The site on Leptospira carotenoid 1,2-hydratase poses a problem of mixed chemistry. Aromatic and aliphatic side chains lie among serines, threonines and exposed backbone, so a binder has to cover greasy surface while accommodating groups that would otherwise hydrogen-bond to water. All structures and binding effects here are computed predictions, not experimental findings.

Target sequence: MTMSLIQIKKQFLELKAPESFPVGNFKAEWIGPKWFQTGASFSLNFMSFRHWWGKSFDGSEIAYNLFLPPNKTEFQMRYPMNLSIGKSKIDEKPSLILEYTKNAPFPWPFFIDEFRILNQTDFLGMSYNKFTPKLALPFLIRKS

Starting minibinder, 92 residues: SIDALGAAAVIALLFVTDPGAKVEVEMEDGSGYSASVSVDEDEKSIEVKIDDPEGERISLKVTFPTKAKYKDAKRKVEKRLKAFAEFEAAEQ

In silico complex, binder last:
Amino acid sequence: MTMSLIQIKKQFLELKAPESFPVGNFKAEWIGPKWFQTGASFSLNFMSFRHWWGKSFDGSEIAYNLFLPPNKTEFQMRYPMNLSIGKSKIDEKPSLILEYTKNAPFPWPFFIDEFRILNQTDFLGMSYNKFTPKLALPFLIRKS
Amino acid sequence: SIDALGAAAVIALLFVTDPGAKVEVEMEDGSGYSASVSVDEDEKSIEVKIDDPEGERISLKVTFPTKAKYKDAKRKVEKRLKAFAEFEAAEQ
Repeated sequence: MTMSLIQIKKQFLELKAPESFPVGNFKAEWIGPKWFQTGASFSLNFMSFRHWWGKSFDGSEIAYNLFLPPNKTEFQMRYPMNLSIGKSKIDEKPSLILEYTKNAPFPWPFFIDEFRILNQTDFLGMSYNKFTPKLALPFLIRKS
Repeated sequence: SIDALGAAAVIALLFVTDPGAKVEVEMEDGSGYSASVSVDEDEKSIEVKIDDPEGERISLKVTFPTKAKYKDAKRKVEKRLKAFAEFEAAEQ
């Protein structure tokens, strides 16, 4: 059953930040209405995120985005992000916060990813332009 | 579909919003079936509205601080929407 963007945000507000930085490779999936998933997937192709697969964590303060083009068997690691556990711009509660470095391609330096624990293997994610956190784009990351 | 095009427009507009822009957002339960993108050259604004009875009613309006930033944002949004329309046509 497909949740609305409003329902997903309500769920996110009830979740907790992790107590430490994650470890492992997490596959990303858009969630929400089909129209949102289609639009989001298409939009990544124009934001230098063609063939984006997910996020990679090693327990440190730096994570990478993973890419897997269709004819490749090895991940390409790109666009490092700085991690912190801190105050959400969405509701001021703790989140795992990811911020791109200034060297990331436009528009990613303006974007923040926040993650909260959904279950033992999954995080619920919210990606937003830091100047308009009210319009966060939900996605799931699942430990592979 | 119109709803998927509307989502692409919202996301395209979010991706061109910079620190100097004024942003107005509304999000409510959906009550109709429509999508629109409008521009205002004098105000230097781009506005996207989506209404889906099985989803949300979303209104996003971004007002840019300069004519140059507005024109650049408009060009990028239009480029994204044209590319999306071509993508949907190819999927048929």

Each mutant is built on the best design so far, called the reference, and compared with it. Substitutions are always in the binder.

## Mutant 1: Ile11Phe, Asp18Pro, Ala21Val

Ile11, in helix 1, rests against target Ala40 and Ser43. In the following loop, Asp18 meets target Phe110, while Ala21 has no regular partner. In this model, the substitutions appear to leave binding no better or worse.

Phe11 additionally reaches target Phe36, Gly39 and Leu137, but Pro18 only grazes target Phe106, and the backbone hydrogen bonds from binder Leu14 and Thr17 to target Asn129 disappear. The gains and losses may cancel.

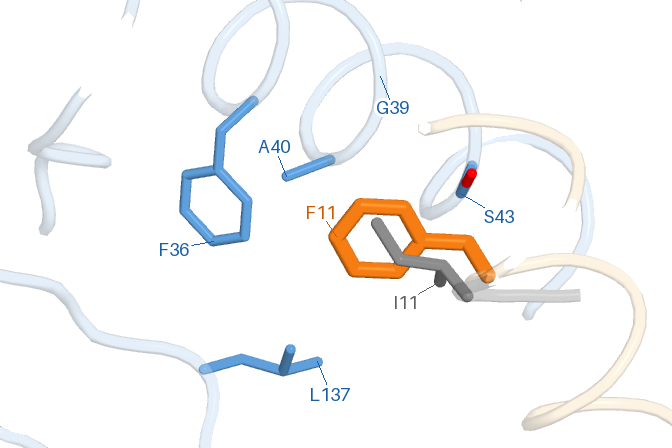
Ile11Phe beside target Phe36, Ala40, Ser43 and Leu137, with the old side chain gray, the new one orange and target residues blue. Each close-up shows one of several predicted models, with close polar atoms joined by dashes; the description keeps to bonds found in a majority of the models.

## Mutant 2: Pro19Leu, Asp29Ile, Asp52Leu

Loop residue Pro19 lies against target Phe110 and Phe131, Asp29 in strand 1 brushes target Ile6, and Asp52 in strand 3 hydrogen-bonds to target Trp35. In this variant, predicted recognition of the target is far poorer.

No reliable bound arrangement emerges, so there are no new contacts to interpret. Losing the proline's rigidity or the hydrogen bond could matter, but the effects cannot be separated.

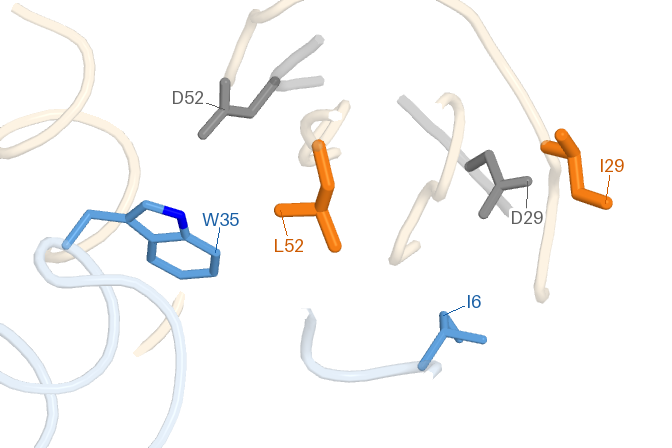
Asp52Leu and Asp29Ile with target Ile6 and Trp35.

## Mutant 3: Ala4Gly

Ala4, in helix 1, touches target Thr38. Removing its methyl group makes for an essentially unchanged binder in the prediction. Gly4 just skims target Trp35, which suggests that the Thr38 contact is worth little.

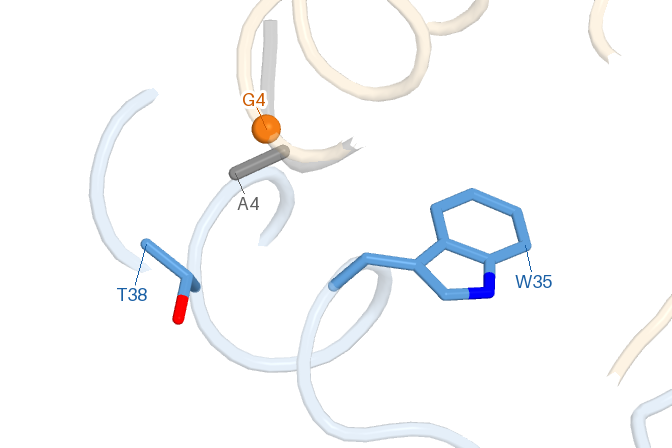
Ala4Gly with target Trp35 and Thr38.

## Mutant 4: Val23Leu

Here the substitution lengthens a strand 1 side chain that sits against target Thr132. Computed binding is about the same.

Leu23 keeps that partner, although the backbone hydrogen bonds to target Asn129 and the contact between binder Leu60 and target Leu135 drop out. The contacts do not explain why this costs so little.

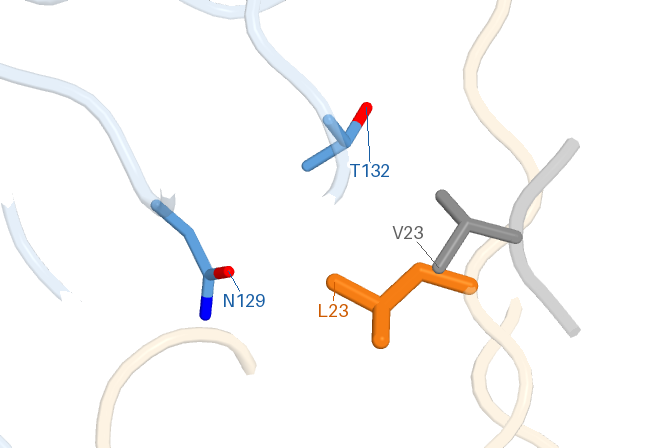
Val23Leu with target Asn129 and Thr132.

## Mutant 5: Ala4Val, Thr17Met, Ala83Tyr

Ala4 touches target Thr38, the loop backbone at Thr17 bonds to target Asn129, and Ala83 in helix 2 meets target Phe46. Predicted affinity stands level with that of the reference.

Val4 has no lasting contact, Met17 leans on target Asn129 and Thr132 without the hydrogen bond, and Tyr83 stays on Phe46. The added bulk seems to rearrange contacts without net benefit.

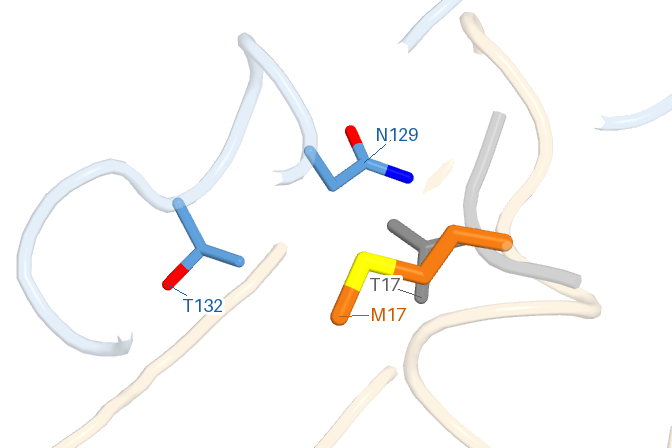
Thr17Met with target Asn129 and Thr132.

## Mutant 6: Ala4Leu, Ile58Leu

Ala4 contacts target Thr38, while Ile58 in strand 4 lightly brushes target Leu5, Trp35 and Leu135. With both changed to leucine, modelled binding holds.

Leu4 keeps Thr38 and Leu58 settles onto Leu135, but binder Asp3 and Asp52 lose their interactions with Trp35. Glycine, valine and leucine have all appeared at position 4 in neutral mutants, so size probably matters little there.

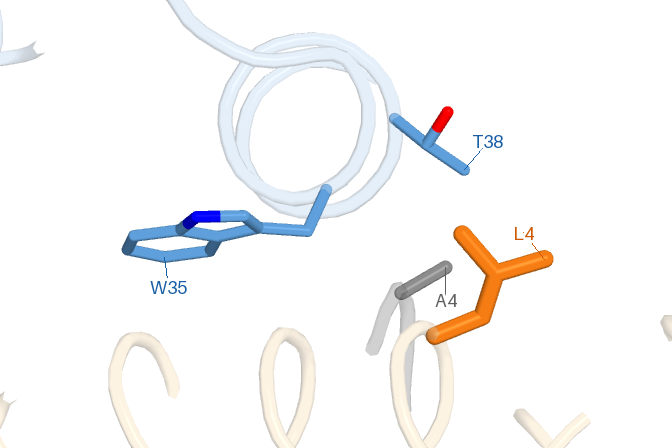
Ala4Leu with target Trp35 and Thr38.

## Mutant 7: Glu56Met

Glu56, in strand 4, lies against target Ser4, Leu5 and Ile6, hydrogen-bonding to the serine and to the backbone of the other two. In this model, methionine appears to leave the binder neither stronger nor weaker.

Met56 still touches Leu5 and Ile6 but makes no hydrogen bonds. Nonpolar contact may compensate, or the flexible glutamate may gain little from its bonds to begin with.

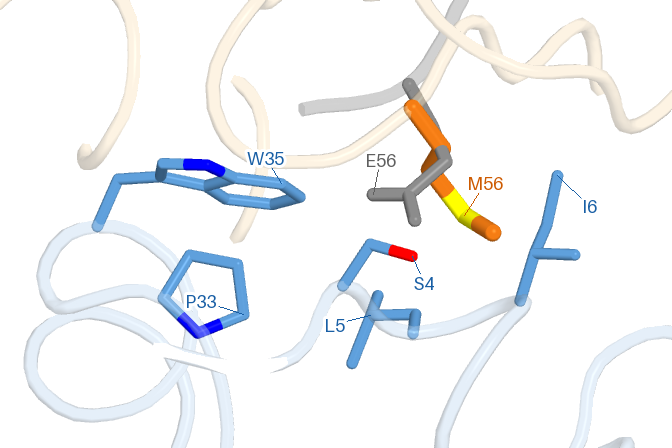
Glu56Met with target Ser4, Leu5 and Ile6.

## Mutant 8: Glu56Asp

The same glutamate, bonded to target Ser4 and the Leu5 and Ile6 backbone, is now shortened by one methylene. Predicted recognition is better, and this mutant becomes the reference.

Asp56 touches all the same residues and keeps the backbone hydrogen bonds, losing the one to Ser4. Leu5 and Ile6 begin a target helix, where free backbone NH groups suit a carboxylate. Aspartate plausibly caps this helix end with less flexibility to give up than glutamate, whereas methionine cannot cap it.

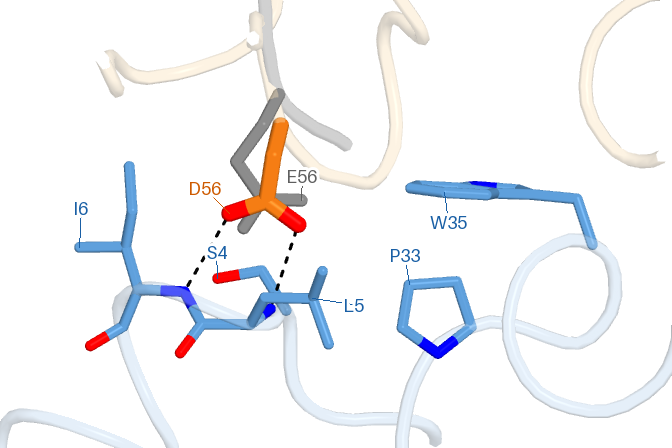
Glu56Asp with target Ser4, Leu5 and Ile6.

## Mutant 9: Ile11Phe, Leu14Thr

In helix 1, Ile11 meets target Ala40 and Ser43, while Leu14 contacts target Leu135 and Leu137 and bonds through its backbone to Asn129. The pair makes for a worse predicted binder.

Phe11 spreads out as in mutant 1. Thr14 keeps the backbone bond but trades the leucines for target Phe111, and binder Met27 and Ile58 also leave Leu135. Reduced hydrophobic cover there is a likely cause, though neither substitution is tested alone.

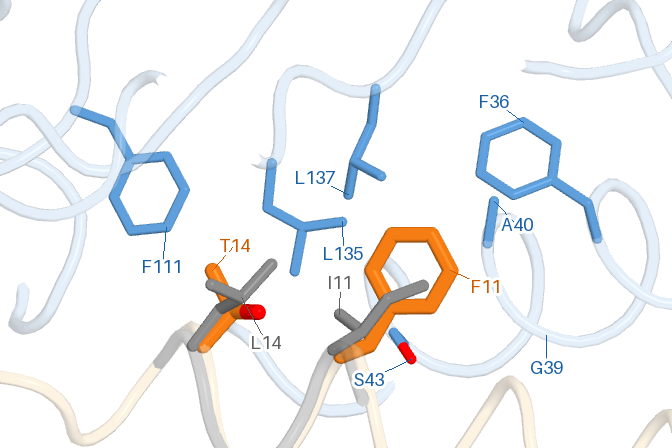
Ile11Phe and Leu14Thr with target Phe36, Phe111, Leu135 and Leu137.

## Mutant 10: Ala7Asp, Arg80Met

Here Ala7 in helix 1 faces target Trp35, and Arg80 in helix 2 lies along target Phe46 and Met47. Computed binding is diminished by replacing them.

Met80 keeps those partners and adds target Ser43. Asp7 remains against Trp35, but binder Asp3 and Ala4 lose touch with it. Pressing a carboxylate against the indole may carry a desolvation cost, although Met80 could share the blame.

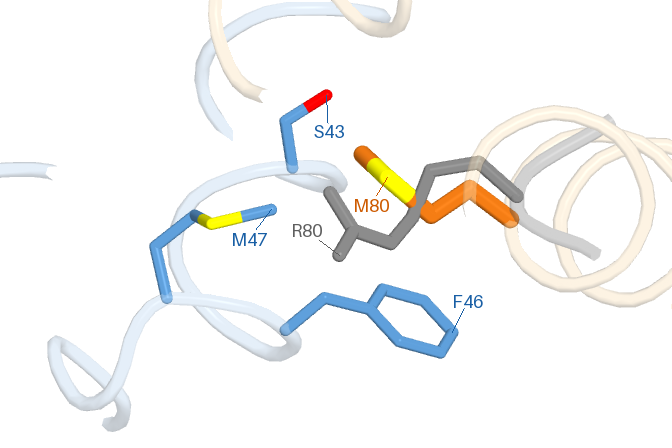
Arg80Met with target Ser43, Phe46 and Met47.

## Mutant 11: Leu60Glu

Leu60, in strand 4, contacts target Leu135. Predicted affinity after this substitution stands far below that of the reference.

The binder can no longer be placed on the target with confidence. Since mutants 1, 4 and 5 lose this contact harmlessly, the likelier problem is a charge in hydrophobic surroundings, which may also disturb the binder's own fold.

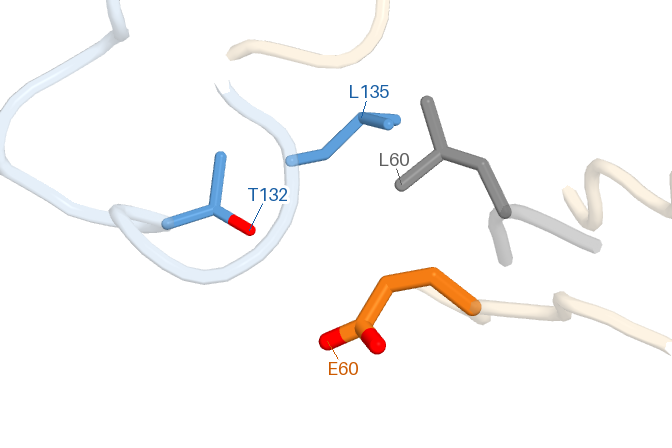
Leu60Glu laid onto the earlier design's pose, with target Thr132 and Leu135.

## Mutant 12: Arg80His

Arg80, lying along target Phe46 and Met47, now changes alone. Modelled binding improves greatly, and His80 joins Asp56 in the reference.

The imidazole nestles against target Phe42, Ser43 and Phe46 and hydrogen-bonds to the serine. Binder Val10 also gains target Leu135, and binder Phe15 gains Ser43. A compact polar ring seems well matched to a hydroxyl flanked by aromatics. Met80 reaches that serine too, but without the hydrogen bond.

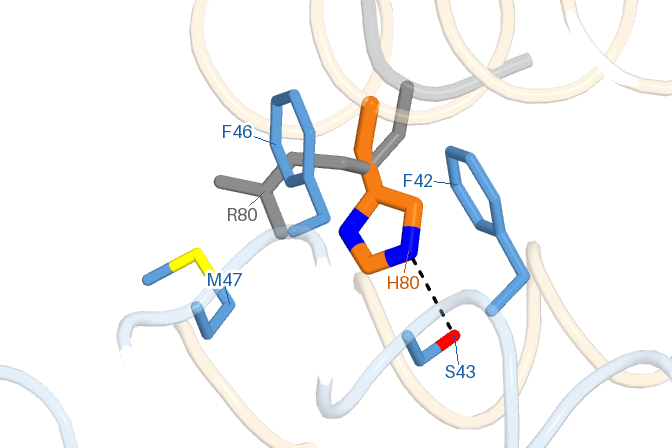
Arg80His with target Phe42, Ser43, Phe46 and Met47.

## Mutant 13: Leu14Lys, Asp52Pro, Leu60Val

Leu14 contacts target Leu135, Leu137 and Asn129, Asp52 touches and hydrogen-bonds to target Trp35, and Leu60 meets Leu135. In this model, the substitutions appear to leave the binder far worse at binding.

Lys14 retains its partners, adding target Phe111 and a hydrogen bond to the target Ser127 backbone. Pro52 touches Trp35 without bonding, and Val60 keeps Leu135. These contacts hardly explain so large a drop. Burying a lysine or distorting a strand with proline could be responsible.

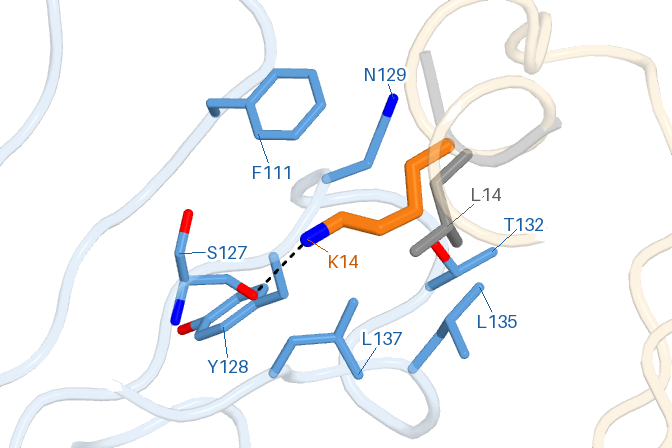
Leu14Lys with target Phe111, Ser127, Asn129, Leu135 and Leu137.

## Mutant 14: Asp3Leu, Val10Leu

Both positions are in helix 1, with Asp3 against target Trp35 and Val10 against target Leu135. Predicted recognition is better in this variant, and both leucines enter the reference.

The partners stay the same. Leu3 may suit the indole better than a carboxylate does, and Leu10 may fill its space more fully, but either could account for the gain.

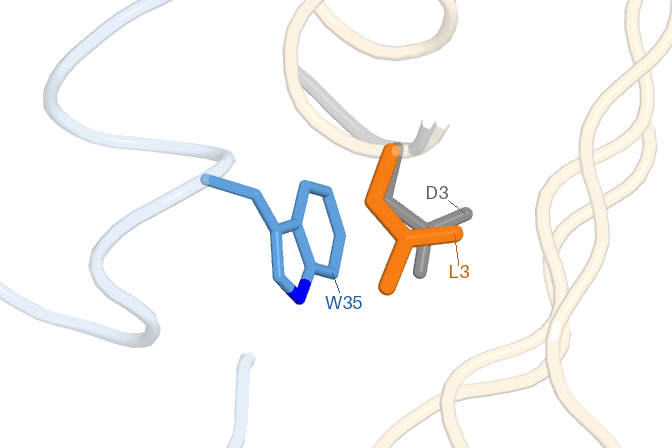
Asp3Leu with target Trp35.

## Mutant 15: Thr17Ser, Glu28Met, Gly55Gln

The Thr17 backbone bonds to target Asn129. Glu28 in strand 1 and Gly55 in strand 4 only graze target Ile6 and Ser4, respectively. The combination makes for a binder predicted to be about unchanged.

Ser17 keeps the bond and Met28 remains peripheral. Gln55 hydrogen-bonds to the target backbone at Thr2 and Ser4 and reaches Pro33, but binder Asp18 and Pro19 lose target Phe110, possibly offsetting that gain.

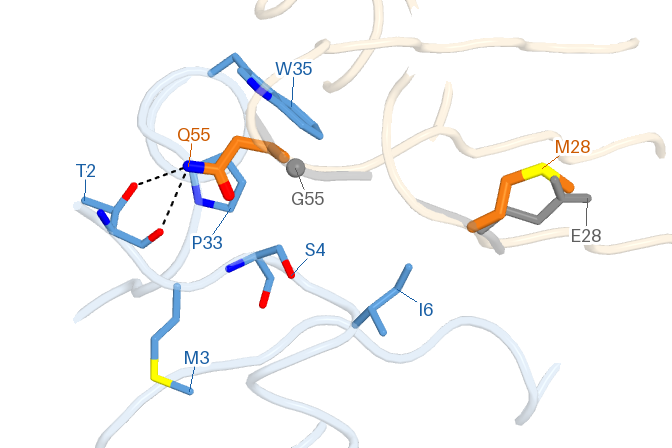
Gly55Gln and Glu28Met with target Thr2, Ser4, Ile6 and Pro33.

## Mutant 16: Ile11Tyr, Asp52Ser, Asp72Glu

Here Ile11 contacts target Ala40, Ser43 and Leu137, Asp52 hydrogen-bonds to target Trp35, and Asp72 in helix 2 has no consistent partner. Computed binding is enhanced, and all three substitutions are kept.

Tyr11 adds target Phe36, Ser52 touches Trp35 without the hydrogen bond, and Glu72 stays uninvolved. Elsewhere, binder Asp29 forms a salt bridge with target Lys10, and binder Leu10 takes over from Leu14 on target Leu137. Aromatic contact may help, but Phe11 also reaches Phe36 in mutants that do not improve, so tyrosine cannot be given the credit alone.

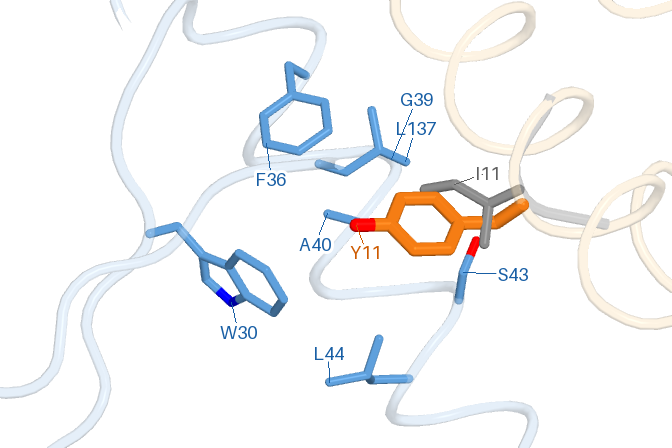
Ile11Tyr with target Phe36, Ala40, Ser43 and Leu137.

## The final design and what the target wants

Mutant 16 is the best overall and is predicted to bind far better than the start. It carries Asp3Leu, Val10Leu, Ile11Tyr, Asp52Ser, Glu56Asp, Asp72Glu and Arg80His, and its interface is modelled with confidence.

Final sequence: SILALGAAALYALLFVTDPGAKVEVEMEDGSGYSASVSVDEDEKSIEVKIDSPEGDRISLKVTFPTKAKYKEAKRKVEKHLKAFAEFEAAEQ

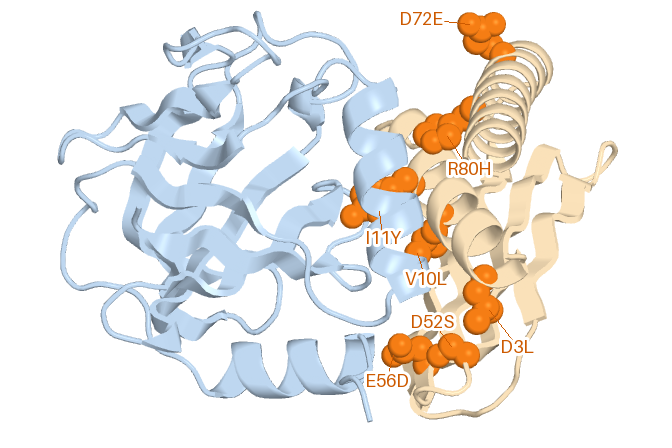
The final complex, with the target pale blue, the binder pale orange and side chains that differ from the start as orange spheres.

The predictions most clearly favor two compact polar side chains, each tested alone: histidine at binder position 80, bonded to target Ser43 amid phenylalanines, and aspartate at 56, bonded to the target backbone at Leu5 and Ile6.

Around these they favor hydrophobic cover. Binder Leu3 and Ala7 lie on target Trp35, binder Leu10 and Leu60 on target Leu135, and binder Tyr11 by target Phe36 and Leu137, though most of this evidence comes from combined substitutions. Binder Phe15, Phe84 and Phe87 also meet target aromatics, but are never varied. Positions 4 and 23 tolerate the replacements tried.

The predictions argue strongly against glutamate at 60. More tentatively, they disfavor aspartate at 7, polar replacements for Leu14, proline at 52 and the loss of Pro19. Extra contacts alone do not reliably raise predicted affinity, so check that each side chain's chemistry suits the surface it covers.